# Editing a minibinder against a CHRD domain-containing protein

The target is a CHRD domain-containing protein from Alphaproteobacteria: MGLKSFAVVSALSMFAATGSQAATANFNTALKGSNEVPPNTTTGTGEVKAVLDTSQRVLTYTITYSGLTSPVVAAHFHGPAAPGVNAPPIITITDLKSPITGTAKLTAHQEEELQAGKWYFNIHTAQNKGGEIRGQLPKE

The starting design is a 67-residue minibinder: MRFESDEDERLFYYYLNRSRDLRRAFERALAAGDDEGLKEVARRLFFRAERRGLDEVALIITEAVFL

Co-folded model of the target and the binder:
Amino acid sequence: MGLKSFAVVSALSMFAATGSQAATANFNTALKGSNEVPPNTTTGTGEVKAVLDTSQRVLTYTITYSGLTSPVVAAHFHGPAAPGVNAPPIITITDLKSPITGTAKLTAHQEEELQAGKWYFNIHTAQNKGGEIRGQLPKE
Amino acid sequence: MRFESDEDERLFYYYLNRSRDLRRAFERALAAGDDEGLKEVARRLFFRAERRGLDEVALIITEAVFL
Repeated sequence: MGLKSFAVVSALSMFAATGSQAATANFNTALKGSNEVPPNTTTGTGEVKAVLDTSQRVLTYTITYSGLTSPVVAAHFHGPAAPGVNAPPIITITDLKSPITGTAKLTAHQEEELQAGKWYFNIHTAQNKGGEIRGQLPKE
Repeated sequence: MRFESDEDERLFYYYLNRSRDLRRAFERALAAGDDEGLKEVARRLFFRAERRGLDEVALIITEAVFL
């Protein structure tokens, strides 16, 4: 007669880490010439999909583009700027071939700007050195 | 920091030198090898150029400092 019941009751630590979980924020936008400053008439388009891990302040992004008028020479996240205003680069893209993928660690100030909708992404081409296609990055 | 041409370098310093405070901050950052300080001066110069509609200067700053 040997009935062995192994009830391993783990003491559940009541670490209620409520509201401190790794939260994410999405910043998805289309890239269009009509959003550039000054606007242009390109039929080229693109898309930004960016996810911010707010606990680590890491932005992960994928950007695609097609139909641009000339070779891509630069691409950046820029800010702070409202629509219709230019701002200096914040994150420089080093591999310009679509699809563009990467990550960036943000400062607290940079995260604040991004979450306030003050960042944009654009793509610069040989014909449009100031930018061919642009999209603001509103928080979804 | 690199310029595409001598003319671009001349234009950059022409506009930098119009502000004593920006010029001094630039010289300090350059002497210290302070890349973040250089970018901060360049950001301020960019916004000044943008406000004045100086698109060529804003582009020069972008290409020289932020690439």

The site centres on a target loop running through Asn86, Ala87, Pro88 and Pro89, with Pro80, Thr92 and Lys129 nearby. The binder meets it with helices 3 and 4 and its C-terminal tail.

All structures and binding outcomes here are computed predictions, not measurements. Each round edits the best design so far and is compared with it, and only edits that improve the prediction are carried forward.

## Round 1: Glu50Lys

The binder's Glu50, in helix 3, rests against the target's Asn86 and hydrogen-bonds to its backbone. Is predicted binding preserved in the Glu50Lys variant?

No, it is sharply reduced, and the model can no longer place the binder reliably. A carboxylate can accept a hydrogen bond from a backbone NH, whereas lysine's positive tip can only donate, which may explain the loss.

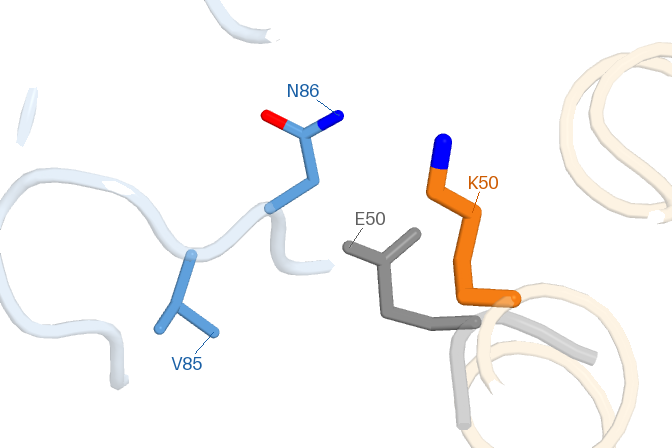
Glu50Lys beside the target's Val85 and Asn86, with the old side chain in gray, the new one in orange and target residues in blue. The close-ups each come from a single predicted structure, whose polar contacts are dashed; only those that persist from model to model count as bonds in the text.

## Round 2: Tyr13Arg/Leu59Val

Tyr13, in binder helix 1, has no regular contact with the target, while Leu59, in helix 4, leans on the target's Lys129. Does Tyr13Arg/Leu59Val make the modelled association less stable?

No, it becomes more stable, and both edits are kept. Arg13 stays off the interface and the smaller Val59 still meets Lys129. The binder's Phe66 gains a backbone hydrogen bond to the target's His76 and loses touch with Pro88. The tail may be settling differently, but neither edit can be credited alone.

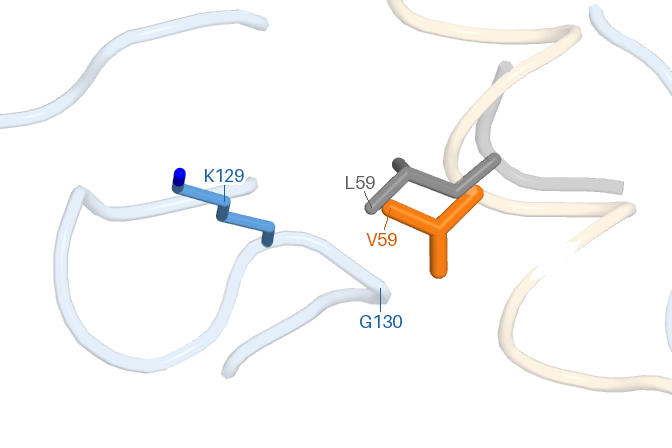
Leu59Val near the target's Lys129 and Gly130.

## Round 3: Phe66Met

Phe66, in the binder's tail, lies against the target's Pro89 and hydrogen-bonds through its backbone to His76 and Thr92. What does Phe66Met do to predicted binding?

It impairs it severely, leaving no trustworthy arrangement of the complex. Methionine offers the same backbone, so the side chain seems to matter: a rigid ring against proline may hold the tail in place for those bonds.

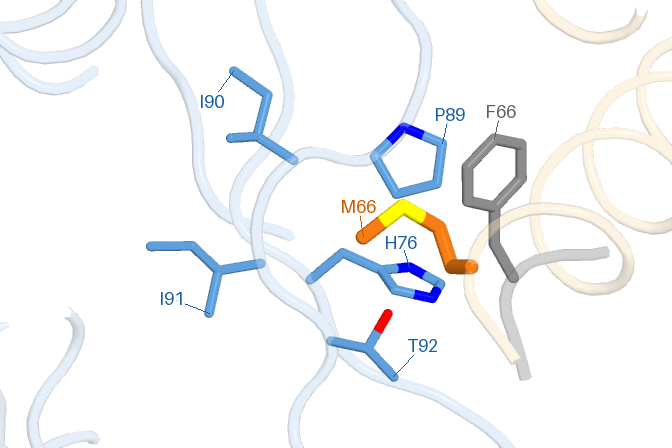
Phe66Met among the target's His76, Pro89, Ile90, Ile91 and Thr92.

## Round 4: Arg52Glu/Ala58Leu

Neither Arg52, in binder helix 3, nor Ala58, in helix 4, consistently reaches the target. Would the Arg52Glu/Ala58Leu variant be expected to bind better or worse than the best design so far?

Better, and both edits go forward. Leu58 now reaches the target's Asn86, and the binder's Glu50 adds a contact with Val85. Glu52 remains outside the interface. Leucine filling space beside the loop is a plausible reason, though the edits are not tested separately.

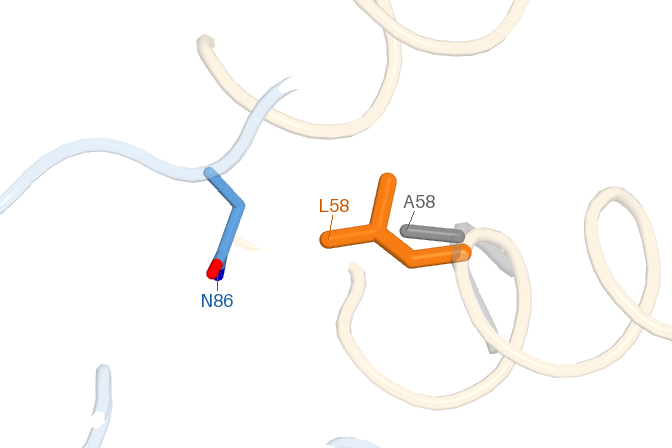
Ala58Leu next to the target's Asn86.

## Round 5: Glu50Gln

The binder's Glu50 now sits against the target's Val85 and Asn86, hydrogen-bonding to both the backbone and the side chain of Asn86. Does modelled binding survive Glu50Gln?

No, it falls steeply. Gln50 only grazes those residues, and the binder's Leu58 loses Asn86 too. Glutamine has nearly the shape of glutamate, so the negative charge looks important, perhaps because it makes a stronger hydrogen-bond acceptor.

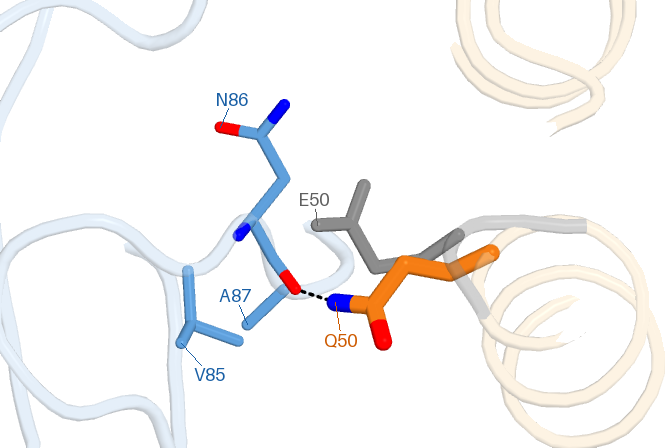
Glu50Gln beside the target's Val85, Asn86 and Ala87.

## Round 6: Tyr15Glu

Tyr15, in binder helix 1, makes no lasting contact with the target. Does Tyr15Glu destabilise the predicted complex?

No, the complex is predicted to be more stable, and the edit stays. Glu15 is also away from the interface, so contacts do not explain the gain.

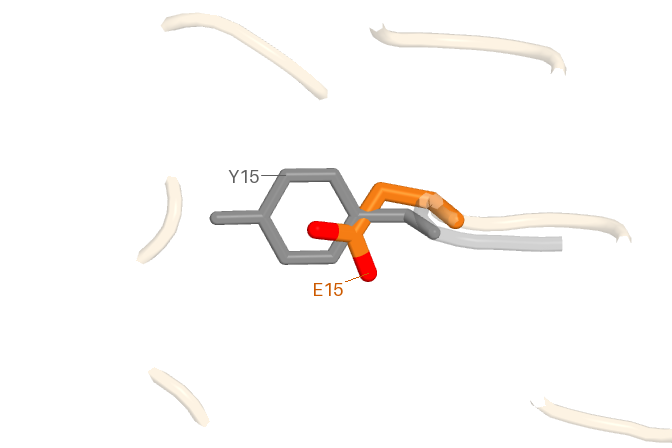
Tyr15Glu, with no target residue close enough to draw.

## Round 7: Glu63Arg

Glu63, in binder helix 4, just brushes the target's Lys129. How does computed binding respond to Glu63Arg?

It is impaired. Arg63 makes only glancing contact with Lys129 and the target's Val73. The edit puts a positive charge beside a lysine where a negative one had been, so repulsion is a likely cause.

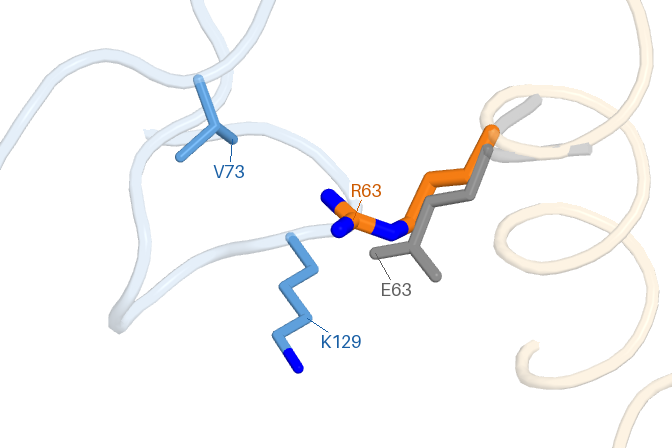
Glu63Arg near the target's Val73 and Lys129.

## Round 8: Val57Leu

Val57, in binder helix 4, stays clear of the target. Should the Val57Leu variant bind better or worse in the model?

Neither; it is about the same, and Val57 stays. Leucine does not engage the target either, so this mild hydrophobic swap probably leaves the interface alone.

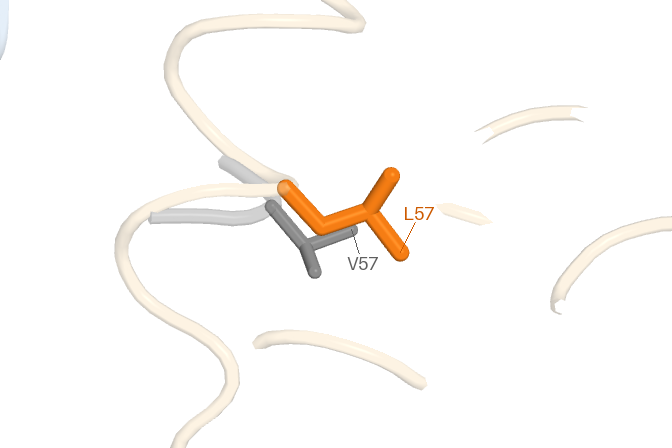
Val57Leu, with no target residue near enough to show.

## Round 9: Phe46Met

Phe46, in binder helix 3, lies across the target's Asn86, Ala87 and Pro88. Is predicted binding preserved with Phe46Met?

No, it is greatly reduced, and the model finds no dependable placement. Methionine is hydrophobic but narrow and flexible, and probably cannot cover this stretch of loop as a flat phenyl ring does.

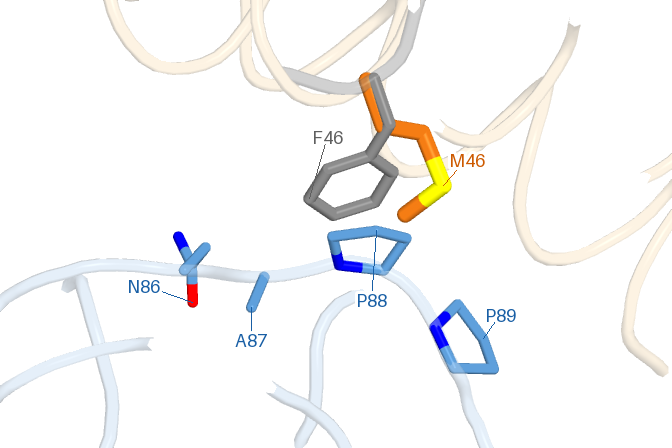
Phe46Met, with the variant laid onto the earlier design's pose beside the target's Asn86, Ala87, Pro88 and Pro89.

## Round 10: Phe47Met/Glu50Asp

In binder helix 3, Phe47 touches the target's Pro80 and Pro88, while Glu50 meets Val85 and Asn86 and bonds to the Asn86 backbone. Does Phe47Met/Glu50Asp make the computed association less stable?

No, stability is about the same, and the pair is not adopted. Met47 keeps Pro88 but gives up Pro80. Asp50 loses Val85, yet hydrogen-bonds to both the backbone and the side chain of Asn86. Set beside the lysine and glutamine results, this suggests that the carboxylate matters more than its reach, although the two edits could be offsetting each other.

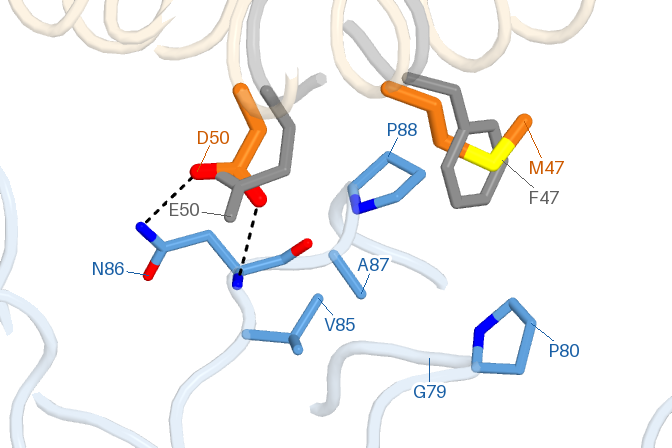
Phe47Met/Glu50Asp by the target's Pro80, Val85, Asn86, Ala87 and Pro88.

## Round 11: Asp55Met

Asp55, in binder helix 4, lightly touches the target's Pro38. What is the predicted outcome of Asp55Met?

Binding is essentially unchanged, so Asp55 remains. Met55 skims the target's Val37, Pro38 and Asn86, apparently too loosely for its hydrophobic surface to help.

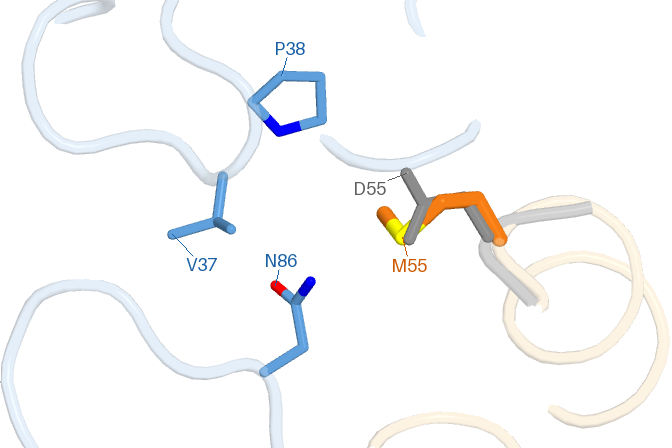
Asp55Met near the target's Val37, Pro38 and Asn86.

## Round 12: Glu4Leu

Glu4, in a loop near the binder's N-terminus, forms a salt bridge with the target's Lys129. Would the Glu4Leu variant be predicted to bind better or worse?

Neither, and the edit is set aside. Leu4 loses the salt bridge and finds no replacement. An ion pair on a loop at the edge of an interface may be worth little, since water competes for both charges.

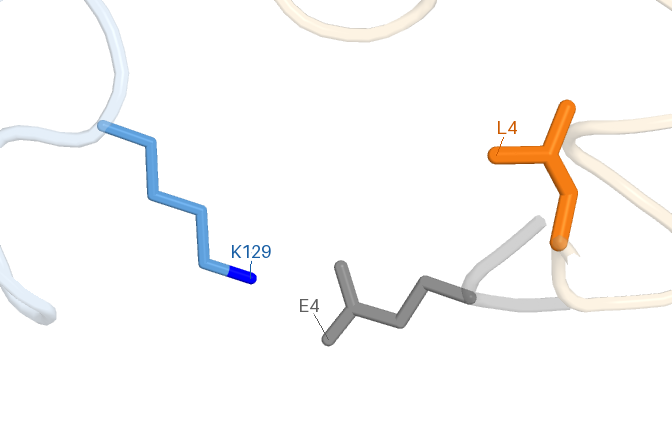
Glu4Leu near the target's Lys129.

## Round 13: Phe46His

The binder's Phe46 still covers the target's Asn86, Ala87 and Pro88. Does modelled binding hold up with Phe46His?

No, it drops heavily, with no reliable placement for the binder. Histidine has a ring but is smaller and more polar. Together with methionine, it suggests that this position needs a side chain both broad and nonpolar.

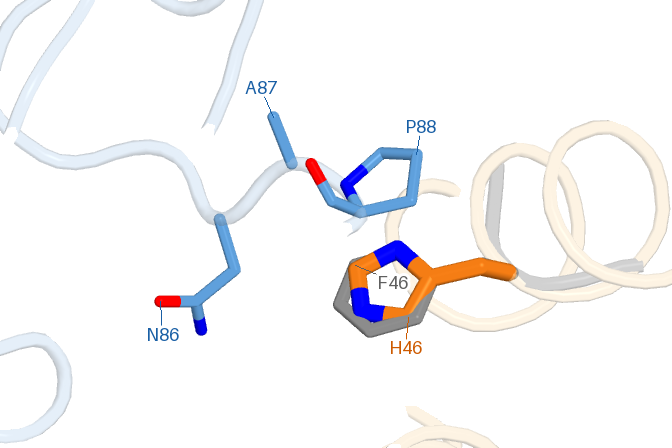
Phe46His, with the variant laid onto the earlier design's pose beside the target's Asn86, Ala87 and Pro88.

## Round 14: Phe66Ile/Leu67Met

In the binder's tail, Phe66 meets the target's Pro89 and makes backbone bonds to His76 and Thr92, while Leu67 rests on Ala74. Does Phe66Ile/Leu67Met make the predicted association less stable?

Yes, it becomes less stable. Neither new residue keeps a hold on the target. Losing the ring would fit the Phe66Met result, but Leu67Met may share the blame.

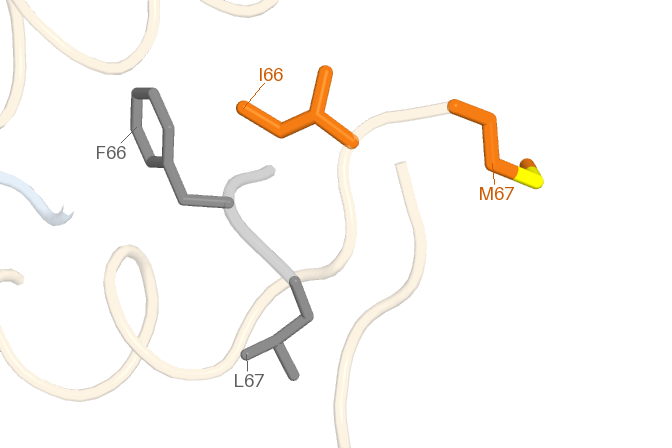
Phe66Ile/Leu67Met, with the old binder laid onto the new pose and no target residue close enough to draw.

## Round 15: Leu67Val

Leu67, the binder's last residue, sits against the target's Ala74. What happens to computed binding with Leu67Val?

It is about unchanged, and leucine is retained. Val67 loses Ala74 and only grazes the target's Thr92. The Ala74 contact therefore seems dispensable, which points tentatively to position 66 as the trouble in the previous round.

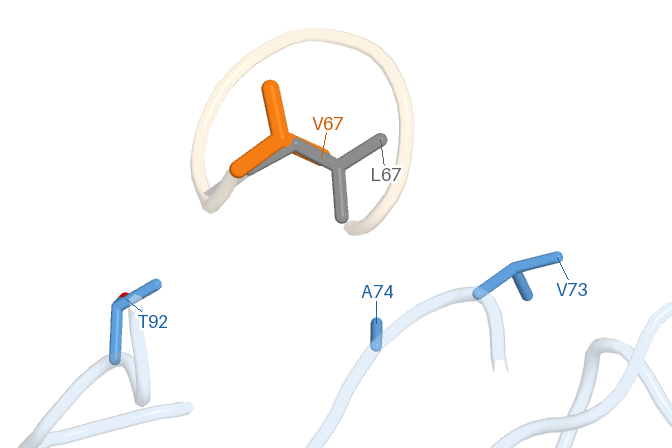
Leu67Val near the target's Val73, Ala74 and Thr92.

## Round 16: Phe66His

The binder's Phe66 has its ring on the target's Pro89 and its backbone bonded to His76 and Thr92. Would the Phe66His variant be expected to bind better or worse?

Much worse. His66 hydrogen-bonds to His76 and touches Thr92, but it leaves Pro89, which the binder's Thr62 now contacts. The original backbone bonds are gone. As with methionine and isoleucine, the substitute seems unable to seat the tail as a large nonpolar ring does.

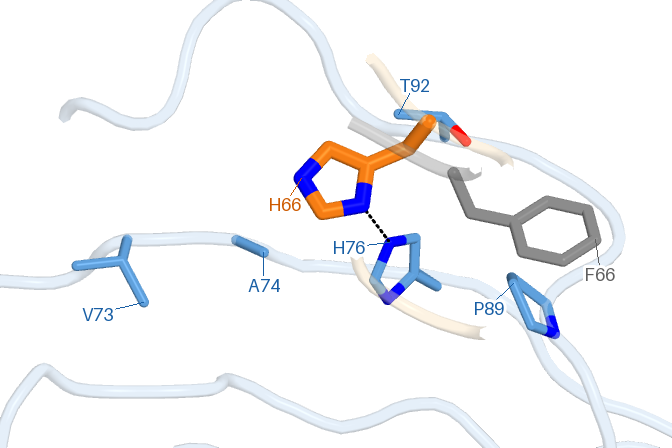
Phe66His among the target's Val73, Ala74, His76, Pro89 and Thr92.

## Round 17: Glu50Lys

In a binder that has changed since round 1, Glu50 contacts the target's Val85 and Asn86 and bonds to the Asn86 backbone. Is predicted binding preserved with Glu50Lys in this setting?

No, it is again far weaker, and the binder's position becomes uncertain. The edits gathered along the way apparently cannot make up for the missing carboxylate.

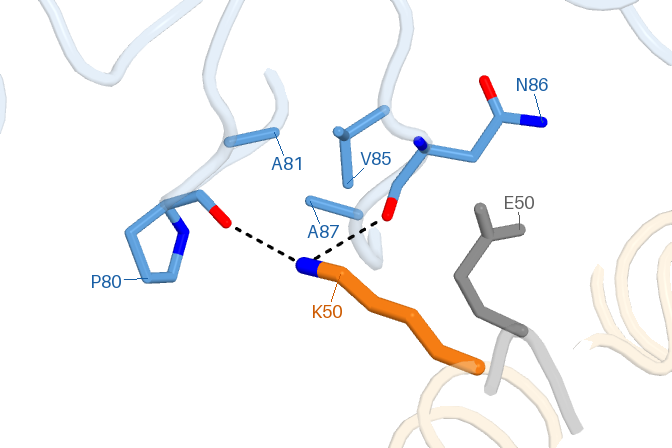
Glu50Lys by the target's Pro80, Ala81, Val85, Asn86 and Ala87.

## Round 18: Glu50Gln

The binder now carries Tyr15Glu, which it lacked in round 5, and Glu50 still engages the target's Val85 and Asn86. Does Glu50Gln make the modelled association less stable here?

Yes, much less stable. Gln50 scarcely reaches either residue. The binder's Leu58 loses Asn86 and Val59 loses Lys129, though Glu63 moves against that lysine. These wider losses suggest that the acid helps position helix 4 as well.

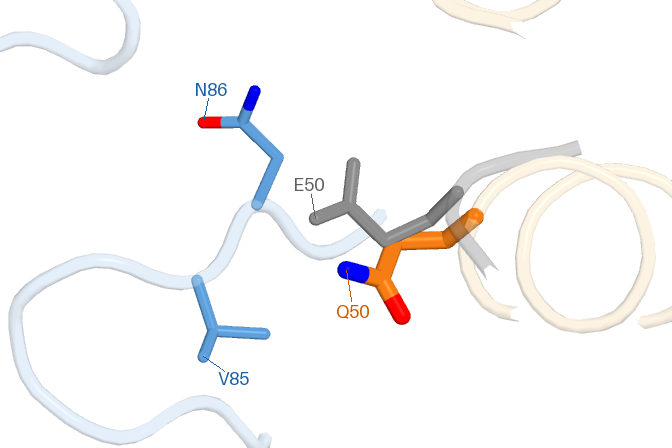
Glu50Gln beside the target's Val85 and Asn86.

## Round 19: Val65Phe

Val65, in binder helix 4, has no persistent contact with the target. What is the predicted effect of Val65Phe?

Binding improves, and the edit is kept. Phe65 does not engage the target either, so contacts leave the gain unexplained. It might steady the binder just ahead of Phe66, but that is a guess.

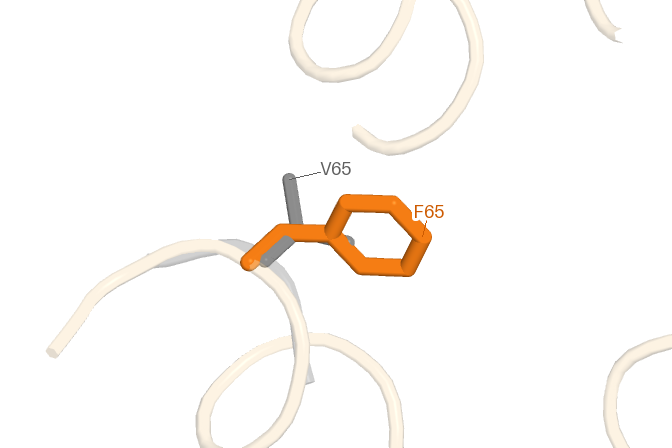
Val65Phe, with no target residue within drawing range.

## The final design

The best design overall comes from round 19: MRFESDEDERLFRYELNRSRDLRRAFERALAAGDDEGLKEVARRLFFRAEREGLDEVLVIITEAFFL

It carries Tyr13Arg/Tyr15Glu/Arg52Glu/Ala58Leu/Leu59Val/Val65Phe and is predicted to bind far better than the starting design, with a confidently modelled interface. Of the edited residues, only Leu58 and Val59 contact the target.

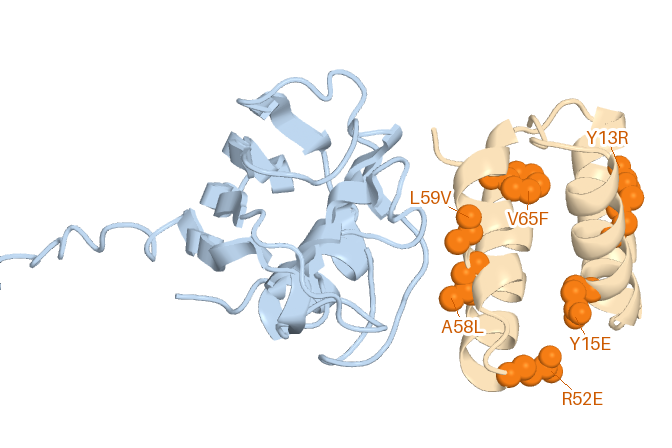
The final complex, with the target in pale blue, the binder in pale orange and side chains that differ from the start as orange spheres.

## What this target wants from a binder

The predictions favor a binder that grips the target loop from Val85 to Pro89 with phenyl rings and an acid. Binder position 46 wants phenylalanine across Asn86, Ala87 and Pro88. Position 66 wants phenylalanine against Pro89, with its backbone bonded to His76. Position 50 wants a carboxylate at Asn86: glutamate, or possibly aspartate, which is tested only alongside Phe47Met.

Around that core, the final binder has Phe47 against the target's Pro80, Ala87 and Pro88, and Arg43 on Pro88 with a hydrogen bond to the Pro89 backbone. Leu58 adjoins Asn86, while Val59 touches Lys129 and Glu63 forms a salt bridge with it. Binder positions 4, 55, 57 and 67 tolerate the swaps tried, and the gains at 15 and 65 show that residues away from the interface deserve attention too.

The predictions argue against methionine or histidine at binder positions 46 and 66, a neutral amide or positive charge at 50, and arginine at 63 beside the target's Lys129.